The target is the CRISPR-associated endoribonuclease Cas2 from a Saprospiraceae bacterium.

Target sequence: MYYLIAYDISNDKTRRLAVKLCKKAGLTRVQRSLFMGAAPVPKIQDIRNELSPLLDPKTDSLTIQPLDKAAYQRLSFTGKKWSKKDIAREHDIIFI

Starting minibinder: QNPYVLKIFIPLSSGKIQVLLIYDSENPDGKDKLIRVGTFDTKEEAEKAAEEAAKEYEKRRSQ

Predicted structure:
């Protein structure tokens, strides 16, 4: 199962924990607060369970989006620093 | 203005498209800004909404 995890976390300690958990799950860091890749469901549950109680509901957000392979391959990204070629190669994603 | 923005288009099982923006802003804590734009029926609508949301955020920030 593939996942996209993106977050906006105000507390420094909580944000460092998010990085650690996402890396431990084997996700690739695409940007400072953006992780993607295939991961075991139990590792994703750890991320959700450990971070959720630490989030400030007024200022923080945590997105964990499960994606099948077809949806993951159809993820689309645009931005000045993003190369379609580099992203497609690293994550096996096809830009349209 | 100084934003680096990443626009993310997530195809959902419903057939709709969820749009996120991530800004790599200067932040002493190393924090990105995440904007949840919404969910849209078509890629064209999603792209327009992403552009409009980005313009609005950048306008507010530059003022």
């Amino acid at each position: 199962m593939y996942y996209l995890i993106a977050y906006d976390i105000s507390n420094d300690k909580t944000r460092r924990l998010a990085v650690k958990l996402c890396k431990k799950a084997g996700l690739t860091r695409v940007q400072r607060s953006l992780f993607m890749g295939a991961a075991p469901v139990p590792k994703i549950q750890d991320i959700r369970n450990e971070l959720s109680p630490l989030l400030d509901p007024k200022t923080d957000s945590l997105t964990i989006q499960p994606l099948d392979k077809a949806a993951y391959q159809r993820l689309s990204f645009t931005g000045k620093k993003w190369s379609k070629k580099d992203i497609a190669r690293e994550h096996d994603i096809i830009f349209i | 203005q100084n934003p680096y923005v990443l626009k993310i288009f997530i195809p959902l099982s419903s057939g709709k498209i969820q749009v996120l923006l991530i800004y790599d802003s200067e932040n002493p804590d190393g924090k990105d800004k995440l904007i949840r734009v919404g969910t849209f029926d078509t890629k064209e609508e999603a792209e327009k909404a992403a552009e409009e949301a980005a313009k609005e955020y950048e306008k507010r920030r530059s003022q």

All structures and binding outcomes here are computed predictions, with no measurements behind them.

Trial 1. Would changing the binder's Tyr4 to Arg, Phe9 to Leu and Leu34 to Pro hurt its grip?

Prediction: Yes, it would weaken binding greatly, leaving no reliable bound structure. Leu34, in the binder's third strand, lies against target Ala6, Tyr7 and Asp8 and hydrogen-bonds through its backbone to that aspartate. Proline lacks an amide hydrogen and suits strands poorly, so it may disrupt this arrangement.

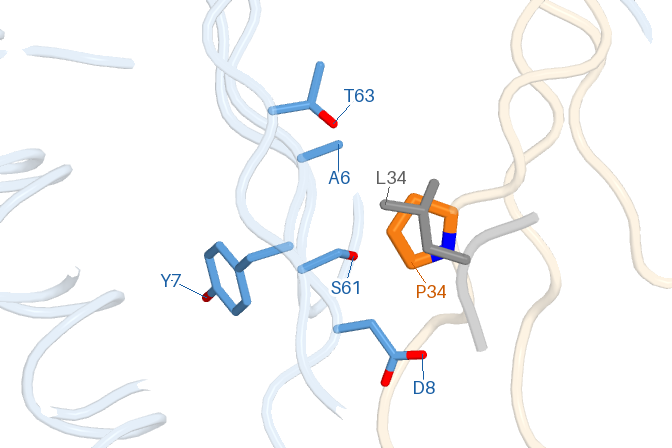
Leu34 to Pro near target Ala6, Tyr7 and Asp8, with the old side chain gray, the new one orange and target residues blue. Only one of the repeated predictions is pictured each time, with dashes for its possible hydrogen bonds; the text counts only contacts that most of the models share.

Trial 2. With Tyr4 to Glu, Ile8 to Tyr and Asp24 to Glu, does the starting design bind less well?

Prediction: Yes, far less well. Binder Ile8 normally nestles against target Leu34 and Phe77, where tyrosine may be too bulky. The variant cannot be placed with confidence, so this remains a guess.

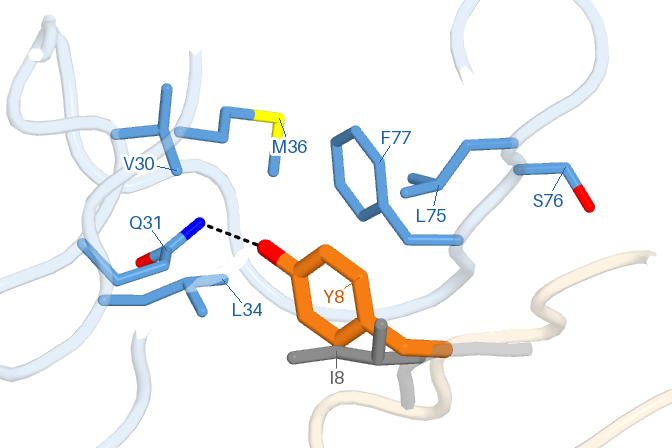
Ile8 to Tyr near target Leu34 and Phe77.

Trial 3. What would you expect from Tyr4 to Thr, Lys7 to Ala and Lys31 to Val?

Prediction: Much weaker binding, probably. Lys31, in a binder loop, forms a salt bridge with target Asp8, which short, uncharged valine only grazes. That loss may matter more than the change at binder position 7, whose backbone bond to target Thr78 survives.

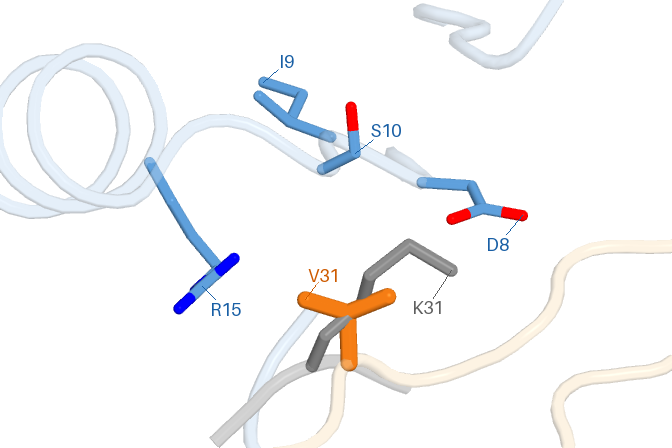
Lys31 to Val near target Asp8, Ser10 and Arg15.

Trial 4. Are Ile10 to Arg, Leu12 to Ala and Asp24 to Asn together positive, negative or null for affinity?

Prediction: Strongly negative, most likely. No dependable complex emerges. Arginine would bring charge to the binder's hydrophobic contact with target Leu4 and Leu75, while asparagine cannot keep the salt bridges to target Arg32 and Lys81.

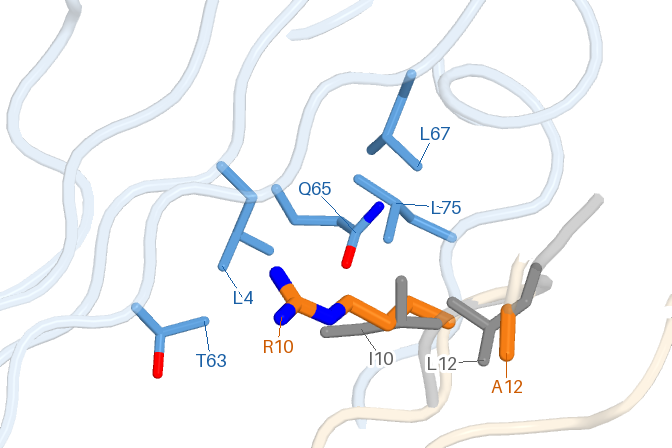
Ile10 to Arg and Leu12 to Ala, overlaid on the earlier pose, near target Leu4, Gln65 and Leu75.

Trial 5. Would Phe9 to Glu, Lys31 to Met and Arg36 to Glu loosen the binder's hold?

Prediction: Yes, greatly. Methionine gives up the salt bridge to target Asp8, and binder position 36 loses its hydrogen bonds to target Leu62 and Thr63. Both losses plausibly contribute, whereas binder Glu9 still pairs with target Ser76.

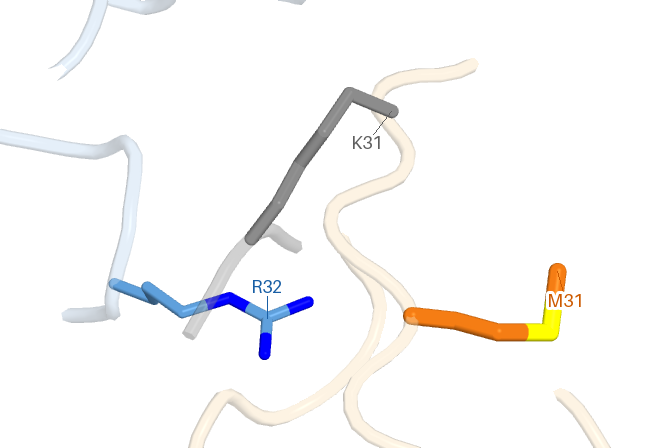
Lys31 to Met near target Arg32, with the old binder overlaid on the new pose.

Trial 6. Does a variant with Phe9 to Tyr, Leu20 to Gln and Asp32 to Met bind less well than the start?

Prediction: Yes, far less well. Binder Asp32 hydrogen-bonds to target Gln31 and Ser33, a polar role that methionine is unlikely to fill. The variant's own contacts are too uncertain to read.

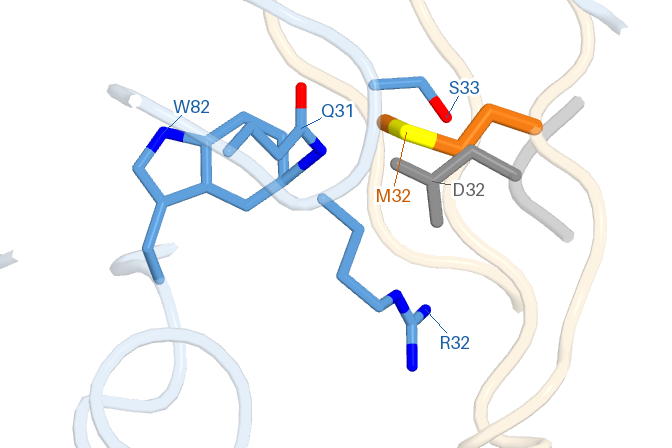
Asp32 to Met near target Gln31, Arg32 and Ser33.

Trial 7. What should follow from Lys7 to Glu, Phe9 to Tyr and Leu20 to Phe?

Prediction: Expect much weaker binding, with no trustworthy bound arrangement. Binder positions 7 and 9 pair with target Thr78 and Ser76 through backbone atoms, and binder Leu20 hardly reaches the target, so the contacts offer no clear explanation.

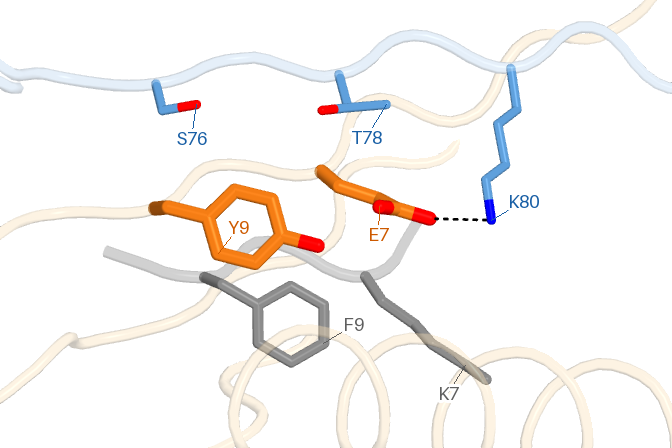
Phe9 to Tyr and Lys7 to Glu near target Ser76 and Thr78.

Trial 8. How would you rate Tyr4 to Trp, Pro11 to Gly and Asp24 to Lys for affinity?

Prediction: Strongly negative, most likely. The binder finds no convincing placement. Lysine may be repelled by target Arg32 and Lys81, and glycine removes the ring that rests on target Ala71, Arg74 and Leu75.

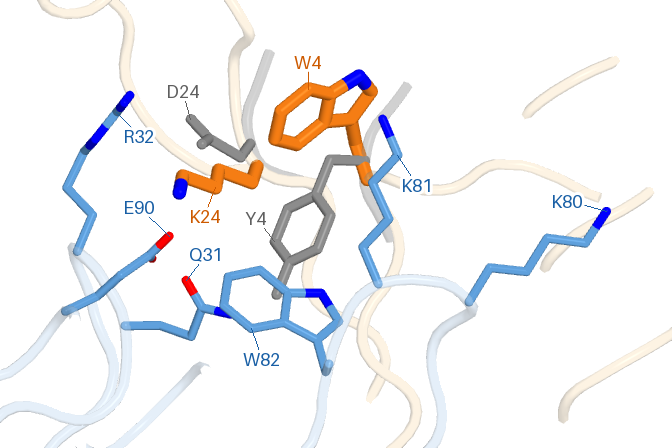
Asp24 to Lys and Tyr4 to Trp near target Arg32, Lys80 and Lys81.

Trial 9. Would Pro3 to Glu, Ser25 to Asp and Lys31 to Arg hurt the starting design's grip?

Prediction: No, they would improve it greatly, and this becomes the best design so far. Binder Arg31 keeps the salt bridge to target Asp8, adds one to target Asp60 and bonds to the backbone of target Thr59. Arginine's broad charged tip can serve several partners, which may explain the gain. However, binder Val5 also gains a backbone bond to target Lys80, so no single substitution can take the credit.

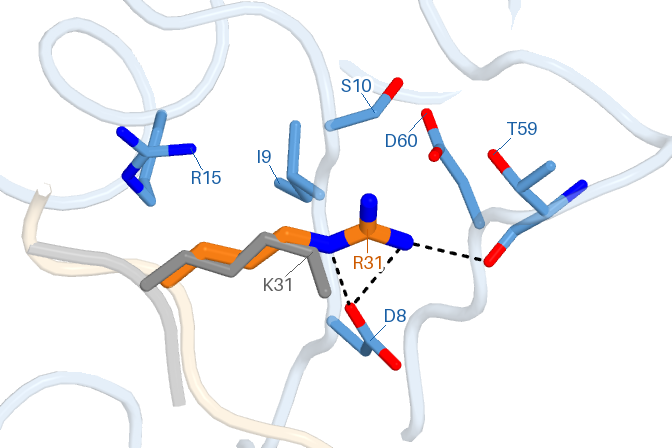
Lys31 to Arg near target Asp8, Thr59 and Asp60.

Trial 10. With Arg31 to Trp, Asp32 to Glu and Lys43 to Ile, does this new design bind less well?

Prediction: Yes, far less well. Binder Trp31 hydrogen-bonds to target Asp8 but cannot form salt bridges, and binder Glu32 lacks its predecessor's bridge to target Arg32. In the binder's helix, Ile43 drops a hydrogen bond to target Ser76.

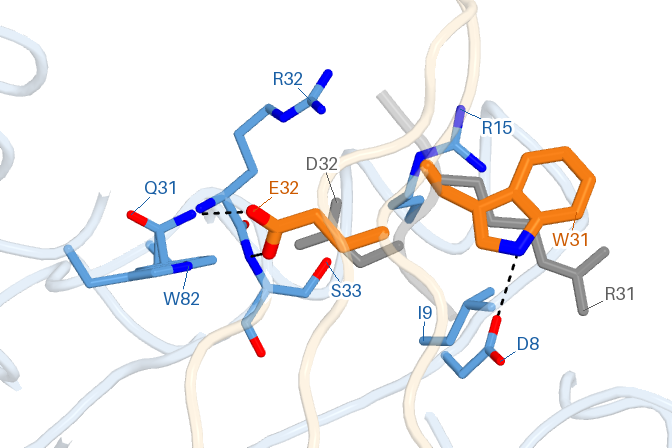
Arg31 to Trp and Asp32 to Glu near target Asp8, Gln31 and Arg32.

Trial 11. What would you expect if Lys7 to Ser and Arg36 to Thr were applied instead?

Prediction: Weaker binding, likely. Binder Ser7 retains the backbone bond to target Thr78, and binder position 36 loses only glancing contact with target Ser61, Leu62 and Thr63. These small changes do not readily explain the decline.

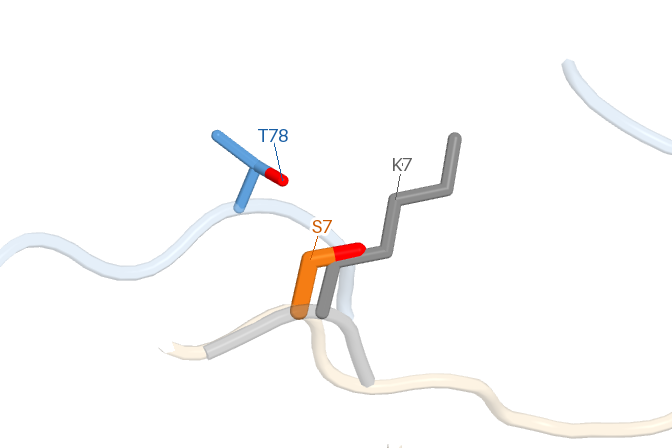
Lys7 to Ser near target Thr78.

Trial 12. Is the combination of Asp24 to Glu, Asn27 to Asp and Lys33 to Arg positive, negative or null for affinity?

Prediction: Positive, most likely, and all three carry forward. Binder Glu24 keeps a hydrogen bond to target Gln31 and adds a salt bridge to target Arg32. Binder Arg33 bridges to target Asp8, which lysine only brushed. Longer reach may help at both sites. Asp24 to Glu also appears in trial 2, so a losing combination need not condemn each member.

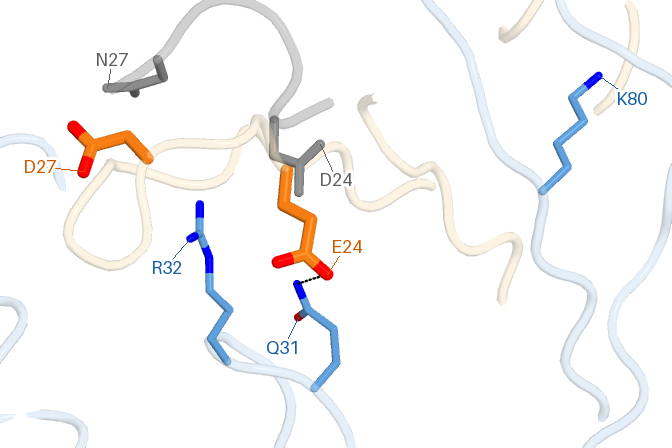
Asp24 to Glu and Asn27 to Asp near target Gln31 and Arg32.

Trial 13. Would Ile10 to Val, Asp29 to Asn and Arg33 to Gln weaken the best design so far?

Prediction: Yes, binding would fall sharply. The smaller binder Val10 loses target Leu4, and neutral binder Gln33 loses the salt bridge to target Asp8. Either could matter, while binder position 29 keeps its backbone bond to target Arg15.

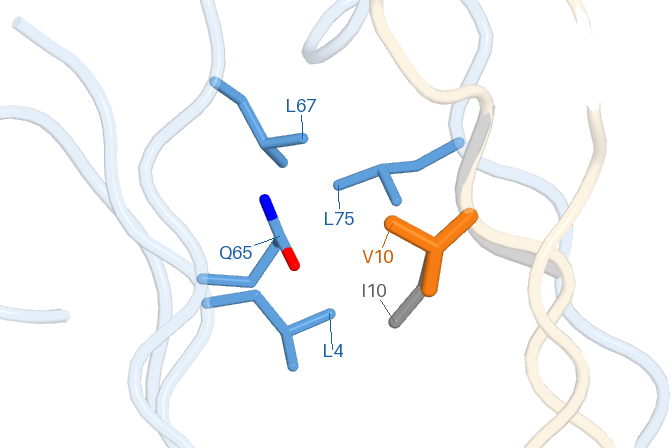
Ile10 to Val near target Leu4, Leu67 and Leu75.

Trial 14. Does a variant with Glu24 to Trp, Arg31 to Val and Arg33 to Tyr bind less well than the best design so far?

Prediction: Yes, far less well. The substituted positions surrender their salt bridges to target Arg32 and Asp8, and the binder's first strand loses backbone bonds to target Lys80 and Trp82. New packing apparently cannot compensate.

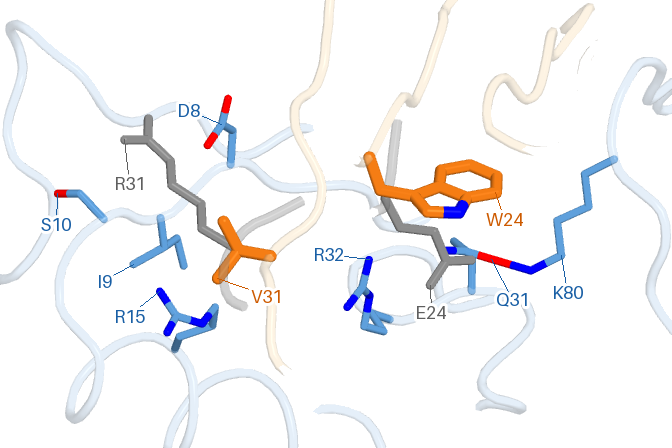
Arg31 to Val and Glu24 to Trp near target Asp8, Arg15 and Arg32.

Trial 15. What would Asn2 to Ile and Glu3 to Ile do?

Prediction: Expect stronger binding, probably; both are kept. Binder position 2 shifts from target Lys81 to target Trp82, whose aromatic ring suits a hydrophobic neighbor. Binder Ile3 preserves the backbone bond to that tryptophan, and binder Val5 now leans on it too. This packing may outweigh the contacts lost, including binder Asp25's salt bridge to target Arg32.

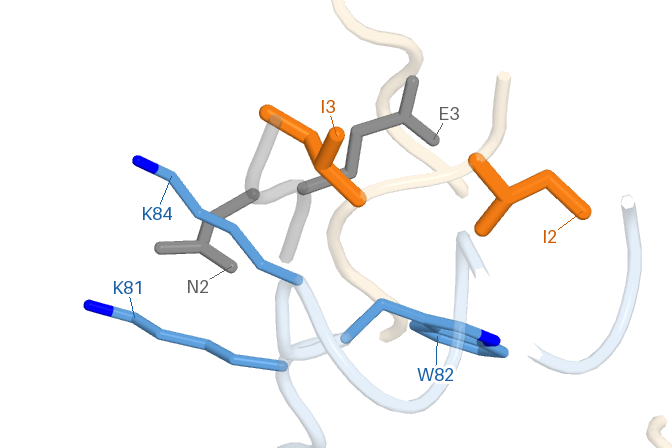
Glu3 to Ile and Asn2 to Ile near target Lys81 and Trp82.

Trial 16. How do Ile3 to Trp, Lys7 to Tyr and Phe9 to His rate for affinity?

Prediction: Strongly negative, most likely. Binder Trp3 loses the backbone pairing with target Trp82 and settles against target Gln31, Gly79, Lys80 and Lys81. Binder Tyr4 and Val5 lose packing there, suggesting that the large ring displaces them. Binder positions 7 and 9 keep their backbone bonds.

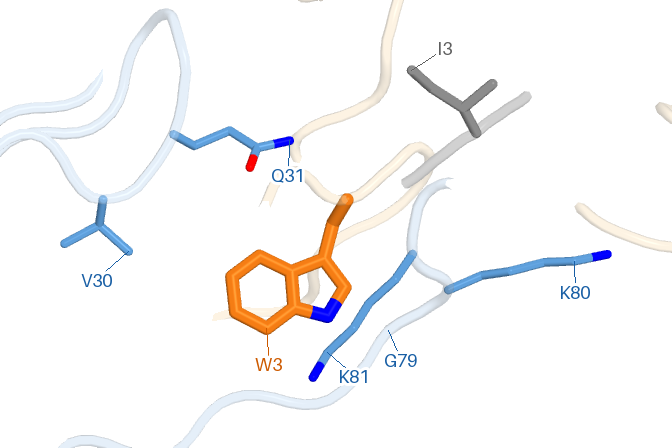
Ile3 to Trp near target Gln31 and Lys80, with the old binder overlaid on the new pose.

Trial 17. Would Glu24 to Phe and Arg33 to His hurt the binder's grip?

Prediction: Yes, severely. Binder Phe24 still touches target Gln31 and Arg32, but without the hydrogen bond or salt bridge. Binder His33, shorter and mostly neutral, scarcely reaches target Asp8. Lost charge pairing is again a plausible cause.

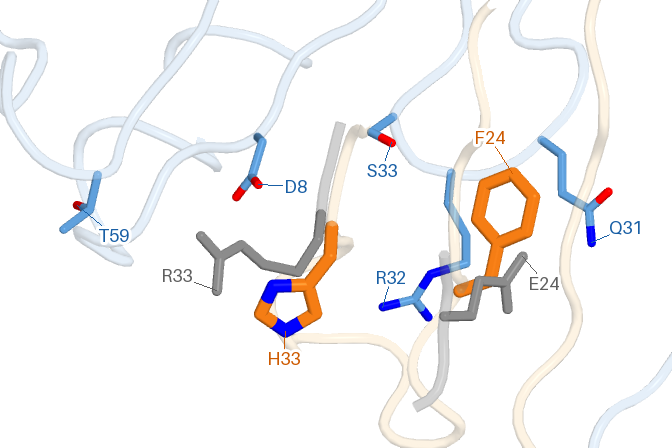
Glu24 to Phe and Arg33 to His near target Asp8, Gln31 and Arg32.

The best design overall comes from trial 15 and builds on trials 9 and 12. It is predicted to bind far better than the start, with a confidently modelled interface.

Final sequence: QIIYVLKIFIPLSSGKIQVLLIYEDEDPDGRDRLIRVGTFDTKEEAEKAAEEAAKEYEKRRSQ

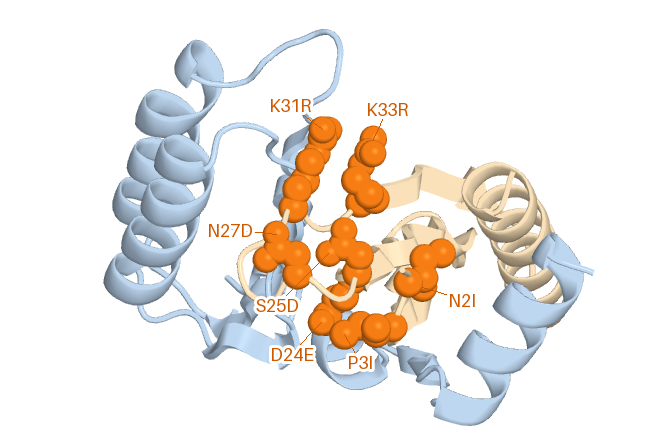
The final complex, with the target pale blue, the binder pale orange and side chains that differ from the start as orange spheres.

The predictions favor a binder whose first strand pairs, through the backbone at positions 3, 5, 7 and 9, with target Trp82, Lys80, Thr78 and Ser76. Hydrophobic binder side chains support this pairing: Ile2 and Val5 on target Trp82, Ile8 on target Leu34 and Phe77, and Ile10 and Pro11 around target Leu75. In the third strand, binder Leu34 covers target Ala6 and Tyr7.

Elsewhere they favor complementary charges: binder Arg31 and Arg33 for target Asp8, the former also reaching target Asp60, and binder Glu24 and Asp32 for target Gln31 and Arg32. Binder Arg36 and Lys43 add hydrogen bonds through long polar side chains. Since no substitution is tested alone, the warnings are inferences: avoid removing or reversing those charges, placing bulky rings at binder positions 3 or 8, shrinking or charging position 10, and putting proline at position 34.